# A helical minibinder against archaeal ribosomal protein uL24

The most distinctive residue of this site was an arginine near the target's N-terminus, which the binder surrounded with acidic and nonpolar side chains. The target was the archaeal large ribosomal subunit protein uL24, and the binder was a 67-residue miniprotein with three helices. All structures and outcomes here were computed from models of the interface, and none was measured.

Target sequence: MPFTTSIQPRRQRLSLYTAPLHLRHKLFNAKLSPDLQKKLGVKRLPVRRGDTVMIMRGDFKGVTGKVVKVDLKKVRIYVEGATRTNSKGQTVYYPIHPSKVMIIDIDTSDKIRQKIIQRRKKE

Starting design: SQDERELALLREILAGMSEDELYYAGLSVMQQWEQAIADGESPREVNFRRRMYEIVADFYSAKEAAQ

This is the structural model for those sequences.
């Protein structure tokens, strides 16, 4: 009989930070504007709250505004100027899928975002 | 259970994270969940990744709303 069943390694289930260098999933990656691509040397980045985006498809095509909220569970972003009126007459944000926007301005001060940019420049 | 112990530890880790850290942690777990499905891992393992994602997303939403 083997002496040990305790050699199970610590599970890497809780590895929360390895993904920034290996992020390739599509769900929040949005294309950068041509000018921003030239400036940064990358084509796409994960869209975040505080980015300025242009909506490229759907009812709000052409609207430019700041991302005011990100819903990770539903994979939706909410953009200034992309609103609708609900059944009670209230103006609410219309949820936008990240695949339908183009990023036109970002804040590059975040070190994690800087690492993503550097990794993607080599590609 | 070991799964519940690990999820309790996850919540402790997330409580110390900023909004930005939670956002990227959410993307990380989303990718891990997708990878578990692609690798054909057991339903239990896939479900564990889903639960991780939901917990991280909840922490992110709470942090985002607090500003």
């Amino acid at each position: 009989m083997p002496f040990t069943t305790s050699i199970q390694p610590r599970r890497q289930r809780l590895s929360l930070y390895t993904a920034p260098l290996h992020l390739r999933h599509k769900l929040f990656n949005a294309k950068l504007s041509p000018d921003l691509q030239k400036k940064l040397g990358v084509k796409r980045l994960p869209v975040r709250r505080g980015d300025t985006v242009m909506i490229m498809r759907g009812d709000f095509k052409g609207v430019t505004g700041k991302v005011v909220k990100v819903d990770l569970k539903k994979v939706r972003i909410y953009v200034e100027g992309a609103t609708r009126t609900n059944s009670k007459g209230q103006t609410v944000y219309y949820p936008i899928h990240p695949s339908k926007v183009m990023i036109i301005d970002i804040d590059t001060s975040d070190k994690i975002r800087q690492k993503i940019i550097q990794r993607r420049k080599k590609e | 259970s070991q799964d519940e112990r690990e999820l309790a530890l996850l919540r402790e880790i997330l409580a110390g994270m900023s909004e930005d850290e939670l956002y990227y942690a959410g993307l990380s777990v989303m990718q891990q969940w997708e990878q578990a499905i692609a690798d054909g891992e057991s339903p239990r393992e896939v479900n564990f990744r889903r639960r991780m994602y939901e917990i991280v997303a909840d922490f992110y939403s709470a942090k985002e709303a607090a500003q």

That arginine, target R13, formed salt bridges with binder D3, E6 and E45. The binder's second helix lay across a nonpolar surface that included target L23, F28 and P46, while its third helix ran from R13 to the target loop carrying L72 and K73. The starting design served as the first lead.

## The rim around target R48 and R49

Round 1, E19G/Y24Q/F48K, was predicted to bind far more weakly than the start. Binder E19 had paired with target R49, Y24 had hydrogen-bonded to target R48 while resting on I112 and I116, and F48 had leaned on target R13. The variant could not be placed reliably, and lost packing, a lost charge pair or a lysine beside R13 could each have contributed.

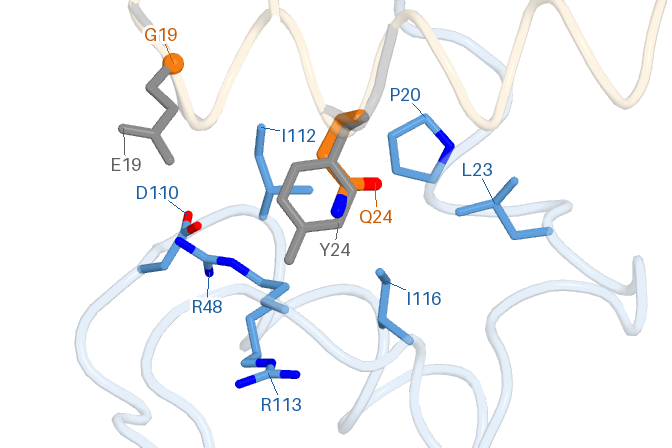
Y24Q and E19G overlaid on the earlier pose near target R48, I112 and I116, with old side chains gray, new ones orange and target residues blue. In every panel, a dashed line is a polar contact in that particular model; only those that persist from model to model count as bonds in the text.

In round 2, D20K/Y60F left predicted binding essentially unchanged and was not kept. Binder K20 gave up the salt bridge to target R48 but lay against both R48 and D110. Between those opposite charges, either sign may have met attraction and repulsion together. Binder F60 covered target V70 and L72 as the tyrosine had, suggesting that the hydroxyl was dispensable.

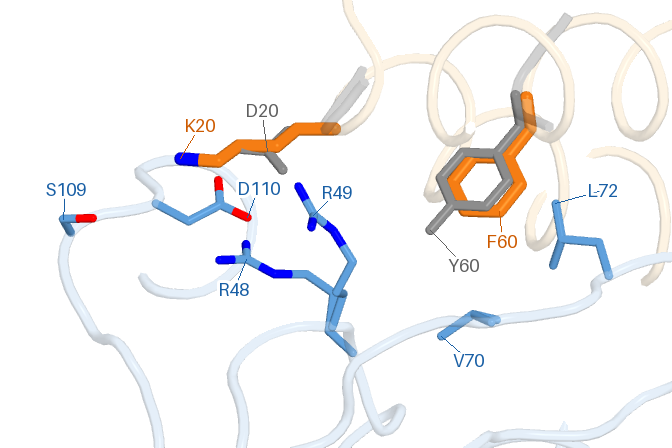
D20K and Y60F with target R48, D110, V70 and L72.

M17E/R49G, in round 3, was predicted to diminish binding greatly. Binder M17 had rested on target L16 and Y17, and binder R49 on target R13. No dependable complex emerged, but a carboxylate suits a nonpolar patch poorly, and glycine may have loosened the third helix.

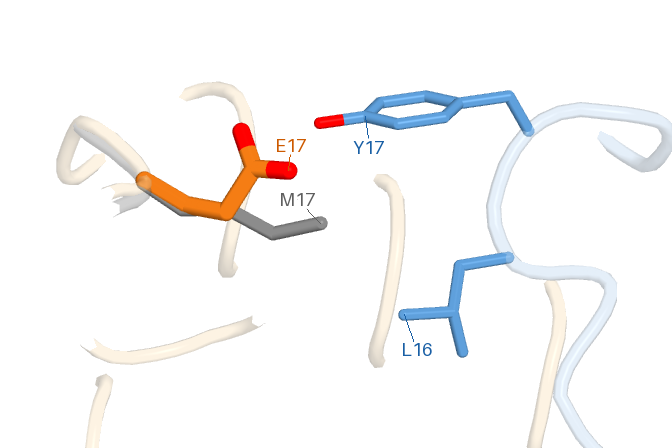
M17E overlaid on the earlier pose beside target L16 and Y17.

## The nonpolar centre and its flanks

Round 4 combined Y23W/Y24M/R49Q and was predicted to bind more weakly. Binder W23 kept the hydrogen bond to the backbone of target V47 and reached I116, but left L72. Binder M24 still met target I112 and I116 without the bond to R48, and Q49 only grazed target R13, which also lost its salt bridge to binder D3. The cost could not be assigned to one mutation.

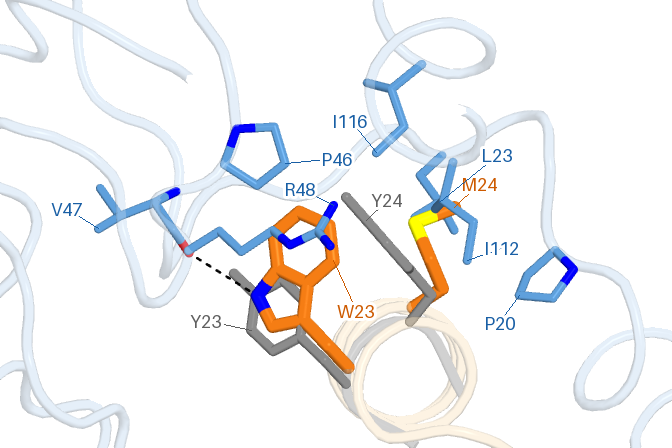
Y23W and Y24M among target P46, V47, R48, I112 and I116.

Much weaker binding was predicted for Y23L/L27V in round 5. Binder Y23 had spanned target P46, R48 and L72, while binder L27 had nestled against target L23, F28 and P46. The variant's position was uncertain, though the smaller side chains plausibly left this central surface underfilled.

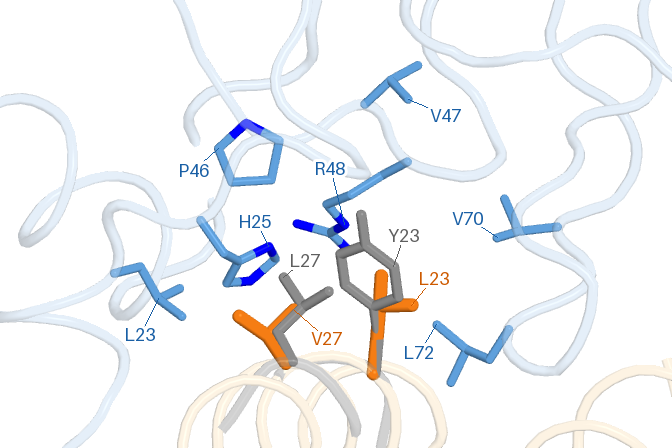
Y23L and L27V overlaid on the earlier pose near target L23, P46, R48 and L72.

Round 6, A57Y/Y60M, was predicted to diminish binding sharply. Binder A57 had sat against target K73, and Y60 across target V70 and L72. The model gave no trustworthy arrangement, so crowding at 57 and loss of the flat ring at 60 remained only possibilities.

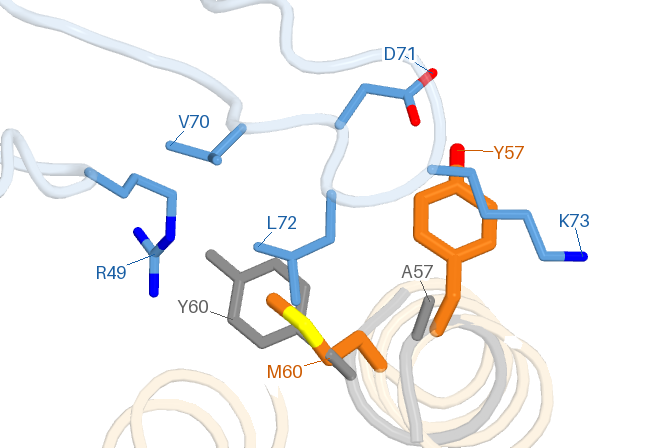
Y60M and A57Y overlaid on the earlier pose by target V70, L72 and K73.

With E6F/S28F/R49Q, round 7 was predicted to bind more weakly. Binder F6 traded a salt bridge for packing on target R13, Q49 had no stable partner, and D3 lost its pairing with R13. Binder F28 reached target A19 and Y53 gained contact with target K73, but these additions apparently did not offset the looser hold on the arginine.

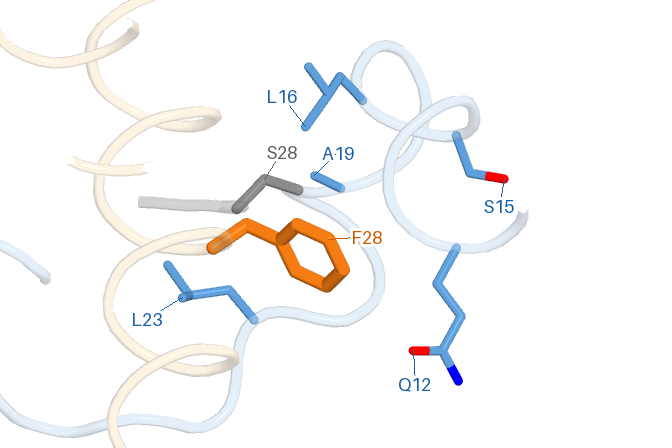
S28F near target S15, L16, A19 and L23.

## The L72 loop and the backbone near target H25

Round 8, V29A/Y53F, was predicted to bind far more tightly and became the current lead. Binder F53 gave up the tyrosine's hydrogen bond to the backbone of target L72 but lay against both L72 and K73, and binder A57 now met L72 too. Removing the hydroxyl may have let the helix settle against this loop. Binder position 29 only brushed target L16 before and after, although alanine favors helices and may have shared the credit.

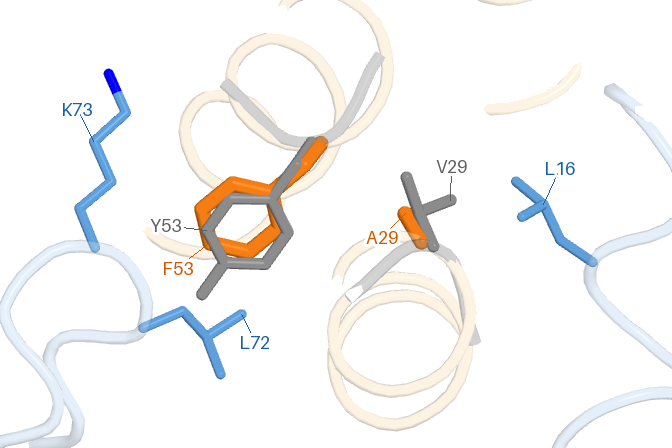
Y53F and V29A with target L16, L72 and K73.

Against this new lead, E19W/Y60F in round 9 was predicted to bind much more weakly. The variant had no reliable placement. Because F60 had kept its contacts with target V70 and L72 in round 2, suspicion fell on binder W19, a bulky ring unable to reproduce the salt bridge to target R49.

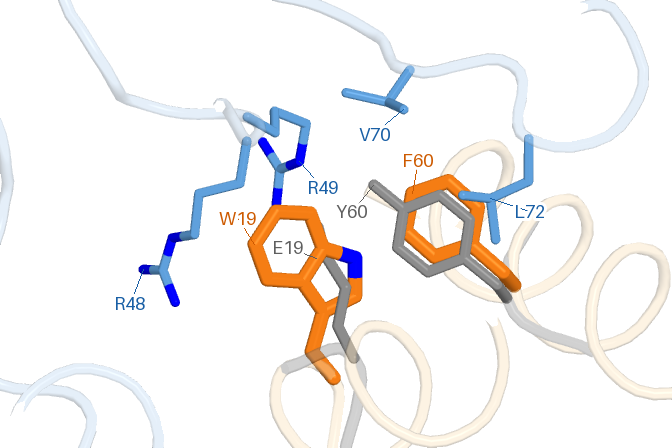
Y60F and E19W overlaid on the earlier pose near target R48, R49, V70 and L72.

Round 10 introduced Q32N/F48E/Y60L, which was predicted to diminish binding severely. Binder Q32 had only skimmed target R13, S15 and L16, whereas the rings at 48 and 60 had covered target R13 and the V70 and L72 patch, respectively. With the complex unresolved, the loss of those rings was a plausible but unproven cause.

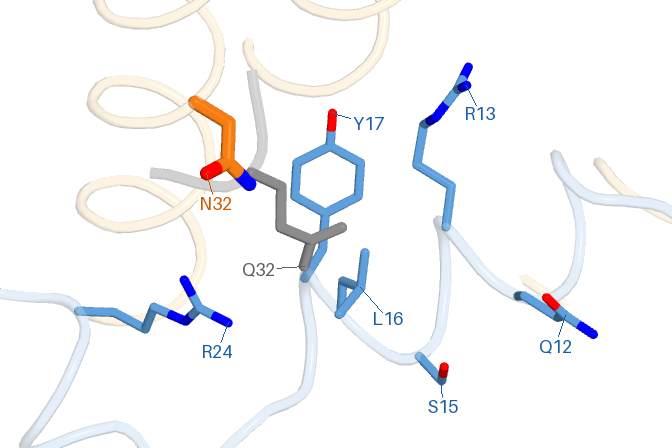
Q32N near target R13, S15 and L16.

For L10V/Q31G/Y60D in round 11, the prediction was far weaker binding. In the current lead, binder L10 touched target L14, and Q31 lay on target L23 and H25 while hydrogen-bonding to the backbone of R24 and H25. No convincing pose was found. Glycine could not supply those side-chain bonds, and aspartate at 60 would have brought charge to a nonpolar patch.

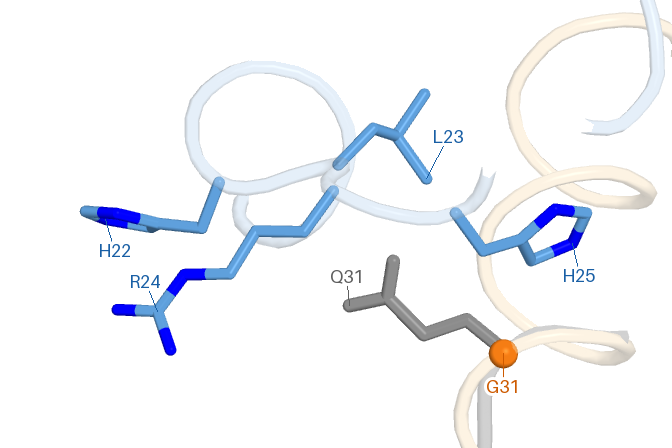
Q31G overlaid on the earlier pose beside target H22, L23, R24 and H25.

Round 12, E54L/D58Q/Y60V, was predicted to bind far more weakly as well. Binder E54 had lain along target K73, and D58 had formed a salt bridge with it. The new contacts were indeterminate, but glutamine lacks the charge for that bridge, and valine was probably too short to replace the ring at 60.

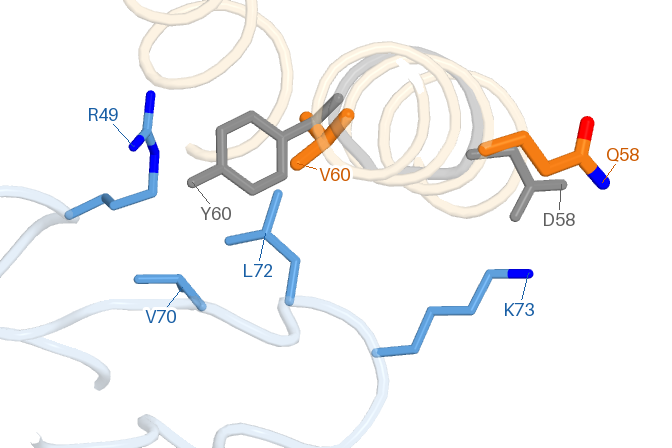
Y60V and D58Q overlaid on the earlier pose near target V70, L72 and K73.

In round 13, E6D/Q31E was predicted to diminish binding greatly. Binder E6 had paired with target R10 and R13, and aspartate at least preserved its charge. Glutamate at 31 has glutamine's shape but cannot donate a hydrogen bond, which may have broken the link to the backbone of target R24 and H25. There was no dependable structure to confirm this.

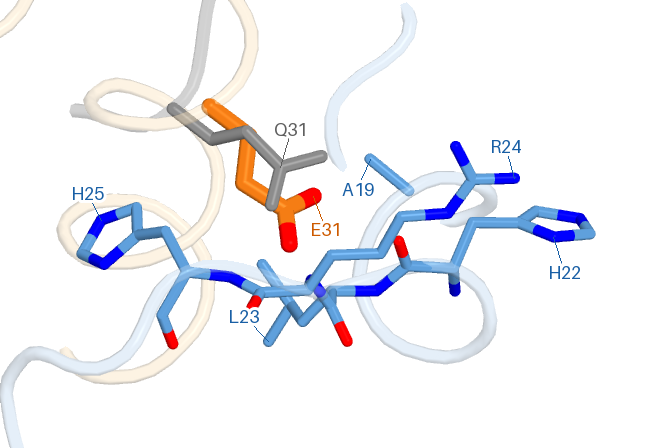
Q31E overlaid on the earlier pose by target L23, R24 and H25.

F53P/D58A/Y60L gave much weaker predicted binding in round 14. These mutations removed the binder's ring on target L72 and K73, its salt bridge to K73, and its ring on V70 and L72. The variant could not be positioned with confidence, and proline may also have distorted the third helix.

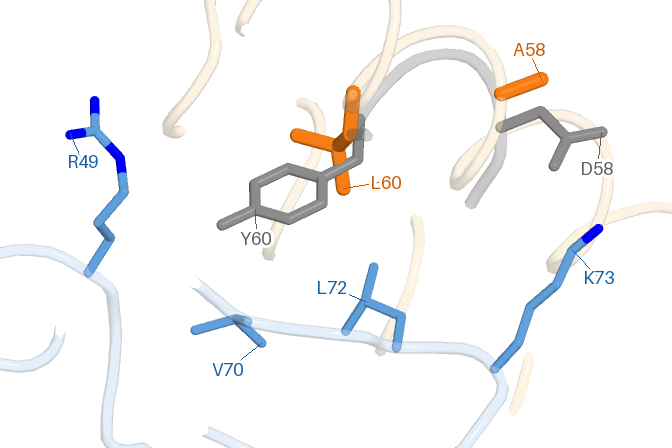
Y60L and D58A overlaid on the earlier pose near target V70, L72 and K73.

## From target P46 across to L16 and R13

Round 15, E6D/Y23F/E34L, was predicted to boost binding, and all its mutations entered the current lead. Binder F23 kept its place on target P46, R48 and L72 without the hydrogen bond to V47. Binder D6 still paired with target R10 and R13, pointing to Q31E as the likelier problem in round 13. Binder L34 left target H25 and only grazed target L27. Meanwhile, the backbone of binder L27 gained a hydrogen bond to target H25, and binder S28 gained one to the backbone of target L16. The second helix may have seated better, though no single mutation could be credited.

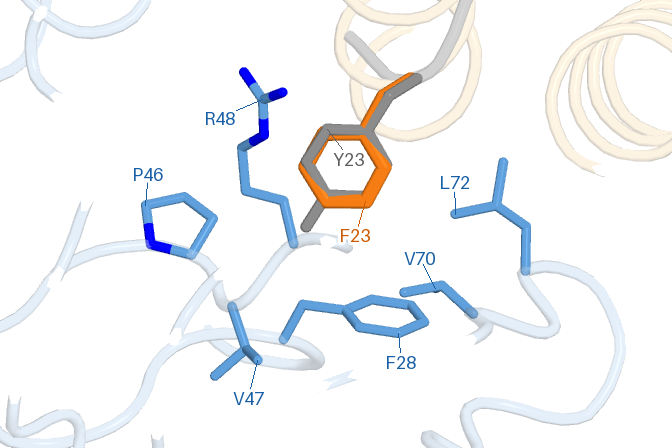
Y23F against target P46, V47, R48 and L72.

Built on that lead, S28F/R49E/F53L in round 16 was predicted to bind far more weakly. Binder F28 spread over target L16, Y17, P20 and L23 but lost the serine's hydrogen bond, L53 had no lasting contact, and the binder shifted. Binder E49 gained a salt bridge to target R13 while D3 and D6 lost theirs. Bulk at 28 and the missing ring at 53 may together have unseated the helices.

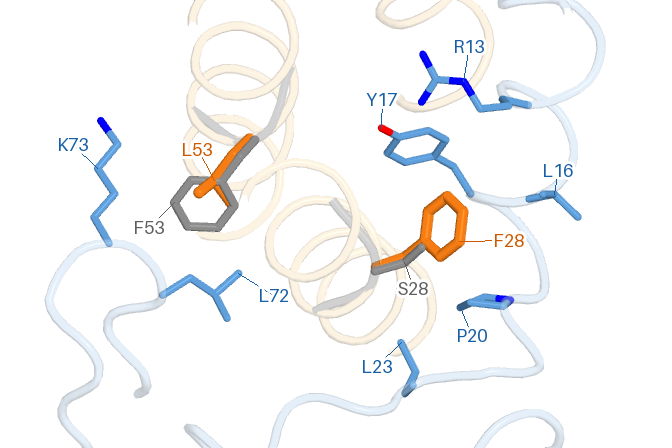
S28F and F53L with target L16, Y17, P20, L23, L72 and K73.

Round 17, E19Q/M30F/F48Y, was predicted to diminish binding steeply. Binder Q19 reduced the salt bridge with target R49 to a hydrogen bond, F30 stayed on target L27, and Y48 bonded to the backbone of target R13 but left L14. Binder M52 also left L14, binder E64 left target R49, and binder L27 lost its backbone bond to target H25. These modest changes did not fully explain so large a drop.

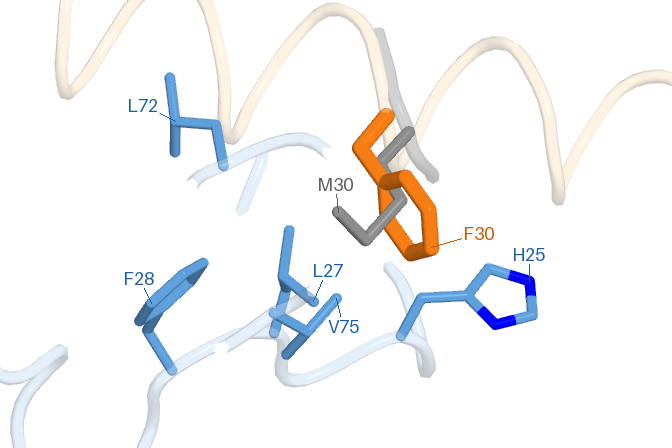
M30F near target H25, L27 and F28.

Far weaker binding was predicted for L9Y/L27N/S28W in round 18. Binder L27 had been enclosed by target L23, H25, F28 and P46, whereas the polar N27 made only glancing contact. Binder Y9 lost the leucine's packing on target R10 and L14, and W28 rested on target L16 and L23 without the serine's hydrogen bond. New contacts from binder D20 and F23 apparently could not compensate.

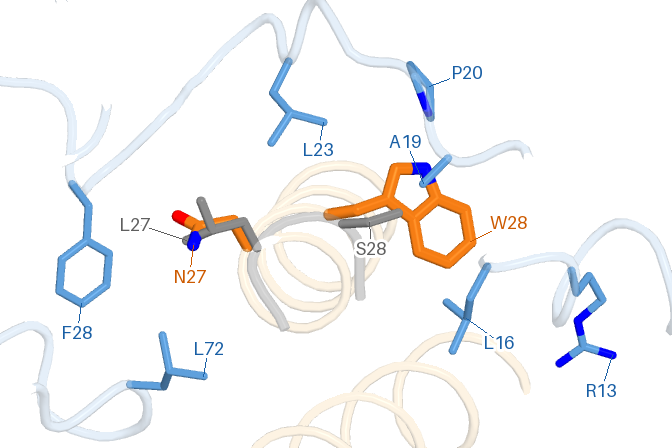
L27N and S28W near target L16, L23, F28 and L72.

In round 19, R5I/L10T made no appreciable difference to predicted binding and was not carried forward. Binder position 5 scarcely reached target R10 in either form. Binder T10 only brushed target L14, and F48 lost its contact there too, suggesting that this edge tolerated looser packing.

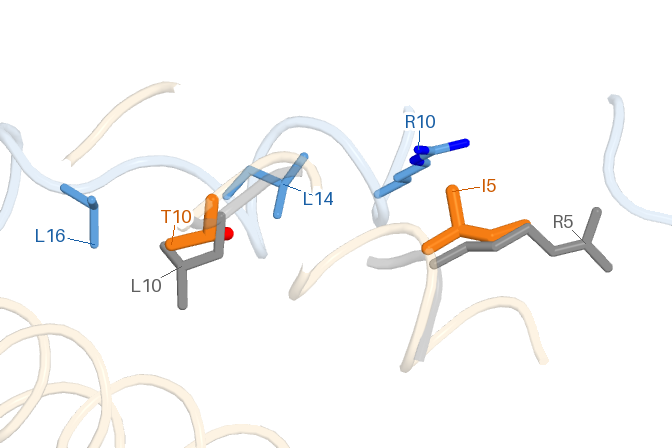
L10T and R5I near target R10, L14 and L16.

## The whole interface

The best design overall came from round 15. It carried E6D/Y23F/V29A/E34L/Y53F and was predicted to bind far more tightly than the start, with a confidently modelled interface.

Final design: SQDERDLALLREILAGMSEDELFYAGLSAMQQWLQAIADGESPREVNFRRRMFEIVADFYSAKEAAQ

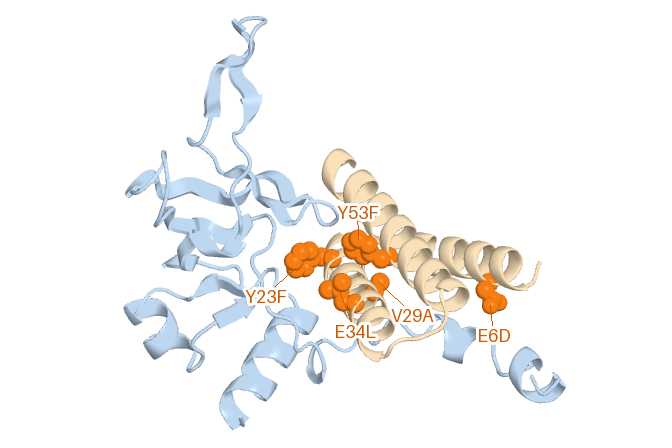
The final complex, with the target pale blue, the binder pale orange and side chains that differ from the start as orange spheres.

The predictions favored a nonpolar centre of well-matched size: binder F23 on target P46, R48 and L72, binder L27 against target L23 and F28, and binder Y24 on target I112 and I116. Along the target's V70 to K73 segment, they favored phenylalanine at binder position 53, a small residue at 57 and an aromatic ring at 60. The tyrosine hydroxyls at 23 and 53 were dispensable, while the best design used binder S28, Q31 and Q32 to hydrogen-bond to the target backbone.

Around that centre, the predictions favored acidic side chains: binder D3, D6 and E45 at target R13, binder E19 at target R49, and binder D58 at target K73. Binder positions 5, 10 and 20 appeared more forgiving. Because mutations always came in groups, the cautions are inferences, but the predictions argued against a bulky ring at 28, a smaller or polar residue at 27, a nonaromatic residue at 23, 24, 48, 53 or 60, and replacement of the binder's E19, Q31 or R49.